Our target is the omega subunit of DNA-directed RNA polymerase from Campylobacter jejuni subsp. doylei: MDKRIEEVAAKALEKMGNDRYRLSLVVAKRAEQLANGATPLVDFDKNKNKLADIALYEIAENKITLEGLVETNR

We start from a 71-residue minibinder: SESILRARIDGEIIKLYARKRLERLAKRGDEASMREVAREMPKDFIEFGGAKPSFASLIYDTVLSVLRLLQ

Folding the sequences together gives this model.
């Protein structure tokens, strides 16, 4: 198991308010977007890396924004 | 700049599922509970989240792998 990805996942979890369920949903949605052709926002090749790992790095580096309830103060 | 990208998730649908059965299962941390969450998630993504049925296995594998990392 890659110790670096565990550290990245822990940081991504913190960005998601320590909500394991929310993190898994956001990672899965981003992986879907990447599979649909979206360009990674971190320096990783989609052909050489798991899409879930790319998404975790993106969240940890603040490249992902949630829309809806978390973006509004209404 | 082009470096900002957004993951668009309908918070009302996801939040509803998280506050009920799936959120509770995800907190348990045992393999059976994690597999149950991963098994249900593709259905919700397809039915409510607009995901293509062809992505069901990607969603399953992703959810399960993330939950296992955070155990």
């Amino acid at each position: 198991m890659d110790k670096r990805i565990e550290e990245v996942a822990a940081k991504a979890l913190e960005k998601m308010g320590n909500d394991r369920y929310r993190l898994s949903l956001v990672v899965a949605k981003r992986a879907e977007q990447l599979a649909n052709g979206a360009t990674p926002l971190v320096d990783f090749d989609k052909n050489k890396n798991k899409l879930a790992d790319i998404a975790l790095y993106e969240i940890a580096e603040n490249k992902i924004t949630l829309e809806g309830l978390v973006e509004t103060n209404r | 700049s082009e470096s900002i990208l957004r993951a668009r998730i309908d918070g009302e649908i996801i939040k509803l599922y998280a506050r009920k059965r799936l959120e509770r299962l995800a907190k348990r941390g045992d393999e059976a509970s994690m597999r149950e969450v991963a098994r249900e998630m593709p259905k919700d993504f397809i039915e409510f989240g607009g995901a293509k049925p062809s992505f069901a296995s990607l969603i399953y594998d992703t959810v399960l792998s993330v939950l296992r990392l955070l155990q």

Every structure and binding outcome here is a computed prediction, not a measurement.

The binder's first strand lies against target Thr65 through Glu67. Its first two helices gather around target Tyr21 and Leu25, and its third runs along the target's helical face. Each mutant is made from the best design so far, the parent, and compared with it.

Binder Glu12, on the second strand, rests against target Leu69. So if we introduce Glu12→Val, does predicted binding go down? Yes, it drops. Valine finds no lasting partner, and the binder shifts, losing a backbone hydrogen bond to target Thr65. The cost may lie in that disturbed strand pairing.

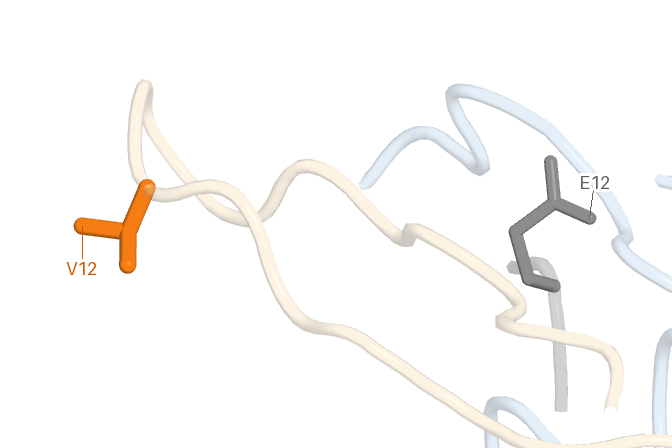
Glu12→Val, with the old binder overlaid on the new pose, the old side chain gray and the new orange; target residues, blue elsewhere, are too distant to appear. Each close-up shows one of several predicted models, with close polar atoms joined by dashes; a bond that most other predictions lack is treated as absent in the text.

Binder Ala26, in the first helix, touches target Tyr21 and hydrogen-bonds through its backbone to target Arg20. Is Ala26→Trp a gain, a loss, or neutral? A large predicted loss. Tryptophan leans on Arg20, but binder positions 22, 26 and 41 all lose Tyr21. The bulky ring probably pries open the cluster around that tyrosine.

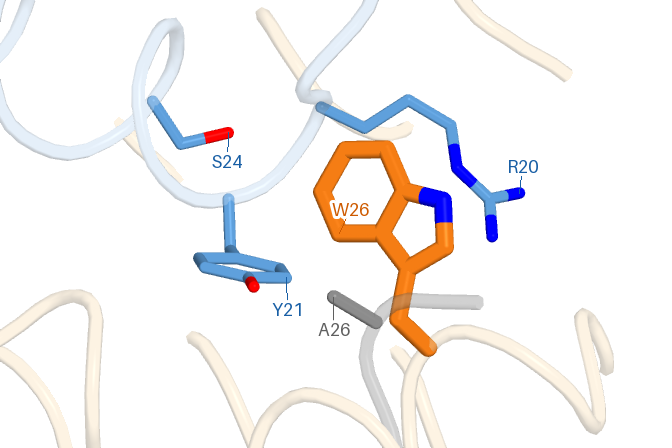
Ala26→Trp, with target Arg20, Tyr21 and Ser24.

Binder Leu22, one turn away, also touches target Tyr21. Any benefit from Leu22→Ala? None; it is predicted to be a severe liability. No reliable pose emerges, so we cannot read new contacts. Plausibly, alanine is too short to cover the tyrosine or support the binder's own fold.

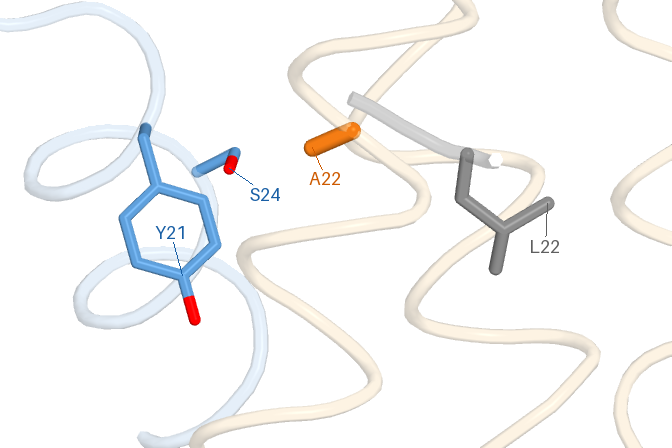
Leu22→Ala, with the old binder overlaid on the new pose, beside target Tyr21 and Ser24.

Binder Phe45, in the second helix, sits against target Leu25, Ala28 and Lys29. Could Phe45→Tyr weaken the interaction? Yes, it is expected to weaken it greatly. Again the binder cannot be placed with confidence. Tyrosine adds only a hydroxyl, but burying one without a partner is costly, which may be the trouble on this largely nonpolar patch.

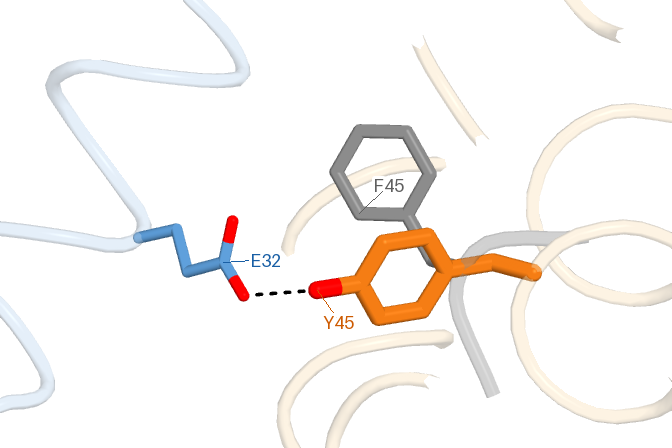
Phe45→Tyr, with the old binder overlaid on the new pose, beside target Glu32.

Now take Phe45→Met, at that same patch, together with Phe55→Ser, which removes a third-helix ring lying on target Glu32, Ala35 and Asn36. Can this mutant out-bind the parent? Yes, in the prediction it can, and both edits carry forward. Met45 keeps the ring's partners, while Ser55 and the backbone of binder Lys52 hydrogen-bond to Glu32 in a shifted pose. A flexible chain may fit the patch better, and serine may suit the acidic neighbor, but we cannot credit either alone.

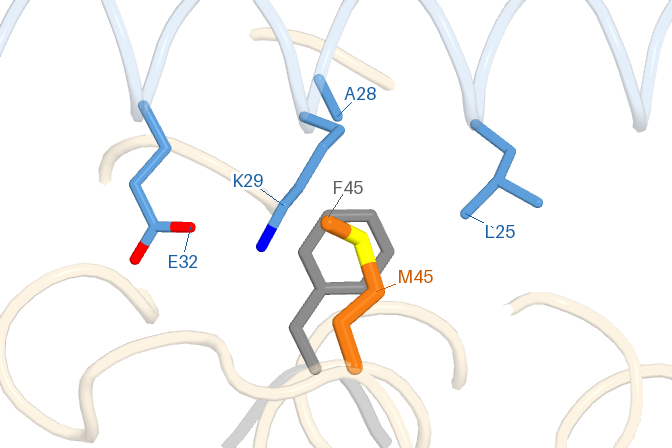
Phe45→Met, with target Leu25, Ala28, Lys29 and Glu32.

Binder Phe48, in the second helix, has no consistent contact with the target. Would you rate Phe48→Ile positive, negative, or null for predicted affinity? Null, most likely, so the parent stays. The pose shifts, but isoleucine finds no stable partner either, which may be why the swap matters little.

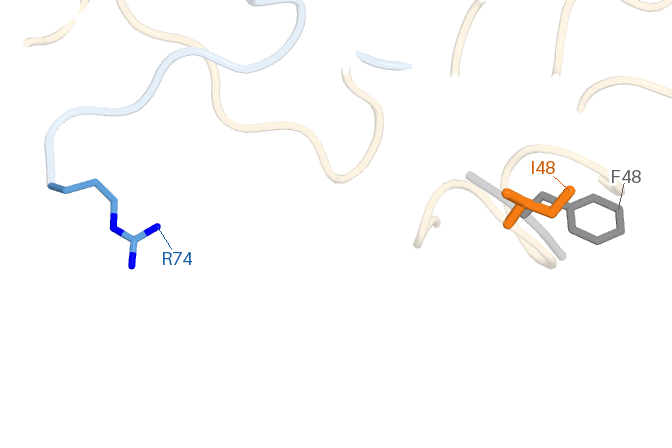
Phe48→Ile, with target Arg74.

Binder Glu23, in the first helix, touches target Tyr21 and sits near another negative charge, target Asp19. If we introduce Glu23→Gln, does modelled binding go down? No, it holds steady, and we keep the parent. Glutamine retains Tyr21 and trades the repulsion for a hydrogen bond to Asp19. That looks favorable, and the contacts do not explain why it brings no gain.

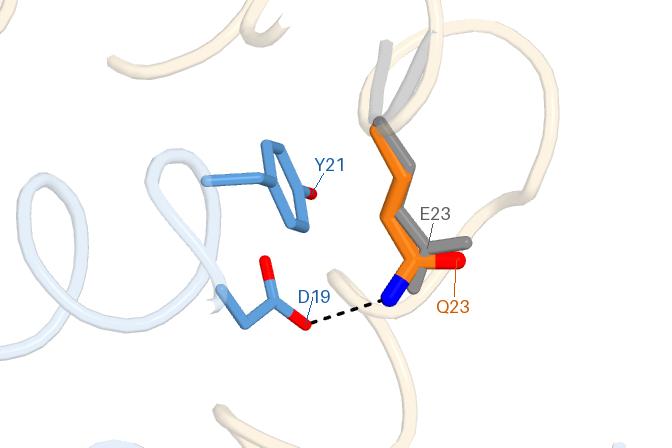
Glu23→Gln, with target Asp19 and Tyr21.

In the loop before the binder's third helix, Gly49 makes a backbone hydrogen bond to target Lys29, and Ala51 grazes target Lys29 and Glu32. Would you label Gly49→Tyr with Ala51→Arg a gain, a loss, or neutral? A large computed loss. Tyr49 touches Lys29 without the hydrogen bond, and Arg51 forms a salt bridge with Glu32 but brings its positive charge near Lys29. The binder shifts, and its Met41 leaves target Tyr21. Lost glycine flexibility or charge repulsion could be responsible.

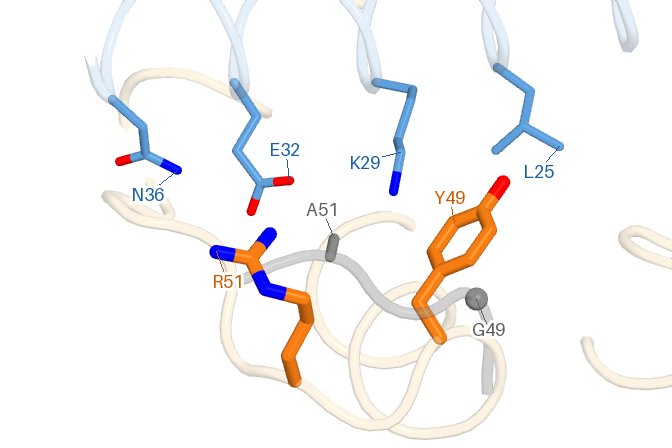
Gly49→Tyr and Ala51→Arg, with the old binder overlaid on the new pose, beside target Leu25, Lys29, Glu32 and Asn36.

Binder Lys15, on the second strand, only brushes target Leu69. Any binding benefit from Lys15→Tyr? Yes, a slight predicted benefit, and this mutant becomes the parent. Tyrosine has no lasting target contact, but the pose shifts, and binder Glu2 and Ile4 pair backbone to backbone with target Thr72 and Val70. The effect seems indirect, perhaps reflecting tyrosine's preference for strands.

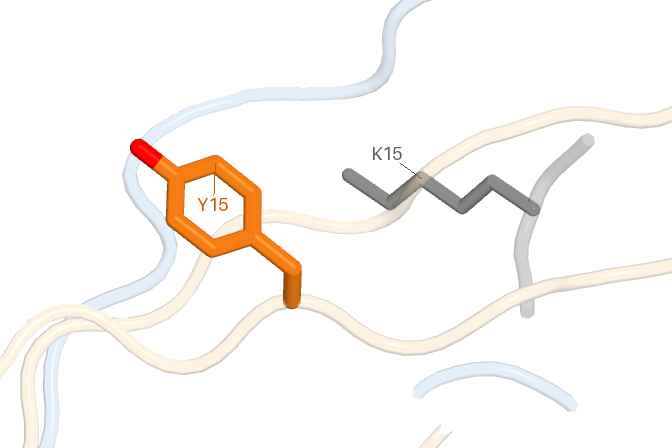
Lys15→Tyr, with the old binder overlaid on the new pose and no target residue near enough to show.

Binder Lys27, in the first helix, hydrogen-bonds through its backbone to target Arg20, while binder Met45 covers target Leu25, Ala28 and Lys29. Could Lys27→Gln with Met45→Trp weaken the interaction? Yes, the prediction is weaker binding. Gln27 bonds to Arg20, and Trp45 keeps the patch and adds a hydrogen bond to target Glu32. Yet binder Gly49 and Lys52 lose their backbone bonds to Lys29 and Glu32. The large ring may displace that loop, though neither edit is tested alone.

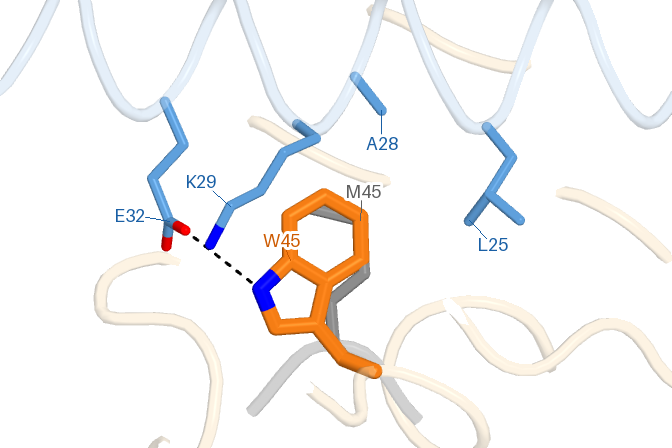
Met45→Trp, with target Leu25, Ala28, Lys29 and Glu32.

Binder Arg6, on the first strand, pairs its backbone with target Glu67 and Gly68. Can Arg6→Ile out-bind the parent? Yes, it is predicted to, and we carry it forward. Isoleucine keeps the pairing and also nestles against both residues. Side chains branched at the beta carbon favor strands, so it probably steadies this edge while adding contact.

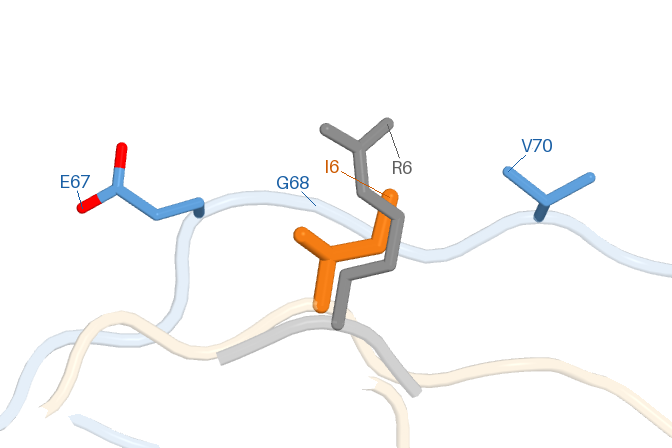
Arg6→Ile, with target Glu67, Gly68 and Val70.

Binder Met41, in the second helix, lies against target Tyr21, Ser24 and Leu25. Is Met41→Ser positive, negative, or null for computed affinity? Null, most likely, and methionine stays. Serine only skims Tyr21 and Leu25, while binder Val63 picks up Ser24. Neighbors may compensate, but the contacts do not fully explain the tolerance.

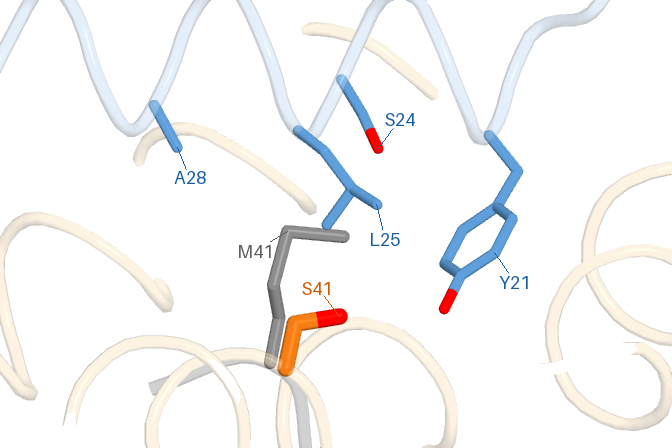
Met41→Ser, with target Tyr21, Ser24, Leu25 and Ala28.

Binder Val37, a turn earlier, also touches target Tyr21. So with Val37→Tyr, does predicted binding fall? No, it stays about level, and the parent is unchanged. The new ring keeps Tyr21 and hydrogen-bonds to target Ser24, but binder Lys20 loses its salt bridge to target Glu71. Gains and losses may cancel.

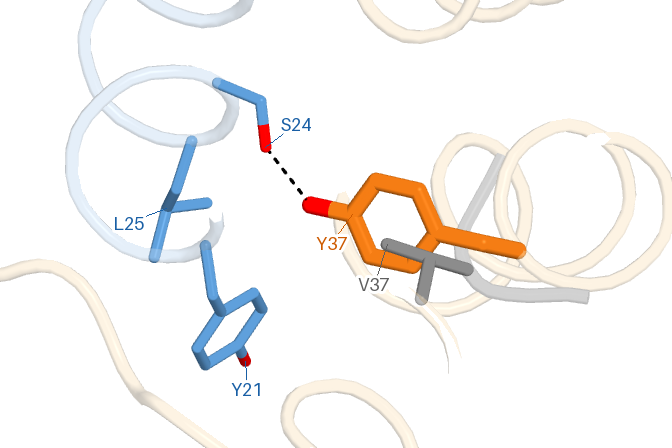
Val37→Tyr, with target Tyr21, Ser24 and Leu25.

Binder Arg19, on the second strand, has a backbone hydrogen bond to target Tyr21, and binder Ala26 still meets target Arg20 and Tyr21. Is Arg19→Trp with Ala26→Asp a gain, a loss, or neutral? A large predicted loss. Trp19 spreads over target Asp19, Tyr21, Arg22 and Glu71. Asp26 hydrogen-bonds to Tyr21 but gives up Arg20, and binder Ala18 and Val37 lose Tyr21. Either added bulk or a partly buried charge could be upsetting the cluster.

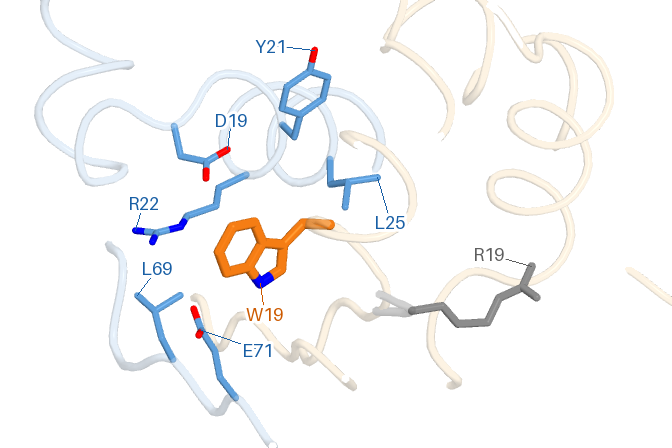
Arg19→Trp, with the old binder overlaid on the new pose, beside target Asp19, Tyr21, Arg22 and Glu71.

Binder Ile4, on the first strand, pairs its backbone with target Val70. Any benefit from Ile4→Leu? No predicted benefit and no harm, so isoleucine stays. Leucine makes the same backbone bond, which presumably depends little on which of these similar side chains is present.

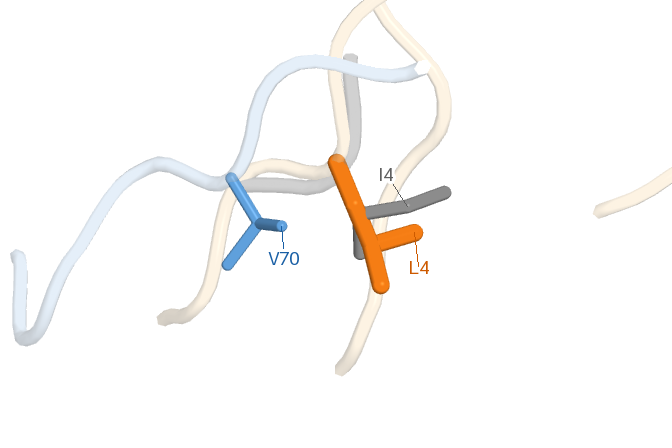
Ile4→Leu, with target Val70.

The best design combines Arg6→Ile, Lys15→Tyr, Phe45→Met and Phe55→Ser. It has a confidently modelled interface and is predicted to bind far better than the start: SESILIARIDGEIIYLYARKRLERLAKRGDEASMREVAREMPKDMIEFGGAKPSSASLIYDTVLSVLRLLQ

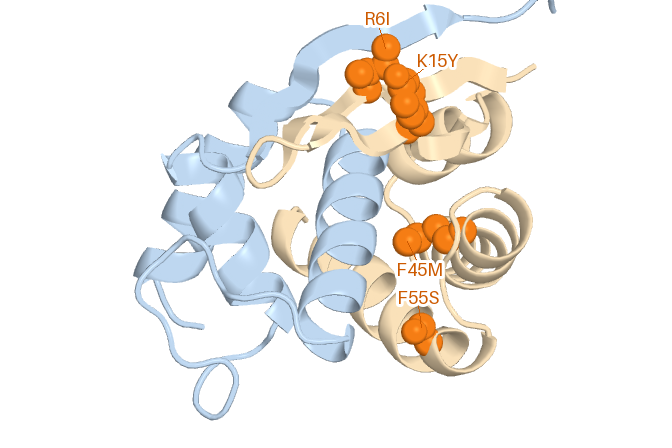
The final complex, with the target pale blue, the binder pale orange and the side chains that differ from the start as orange spheres.

What, then, does this target want? The predictions favor a close wrap around target Tyr21, with leucine at binder position 22 and a small alanine at 26; positions 23, 37 and 41 are more forgiving. They favor flexible, nonpolar Met45 on target Leu25, Ala28 and Lys29, paired with small, polar Ser55 beside target Glu32. Along the target's strand they favor backbone pairing, supported by isoleucine at binder position 6 and, slightly, tyrosine at 15. Binder Val66, Leu67, Leu69 and Leu70 supply further nonpolar contact, though no edit tests them.

The predictions argue against shortening binder Leu22, enlarging Ala26 to tryptophan, or placing valine at 12 or tyrosine at 45. Less certainly, since these edits come in pairs, they also argue against tryptophan at 19 or 45, an acid at 26, and bulk or positive charge in the loop facing target Lys29.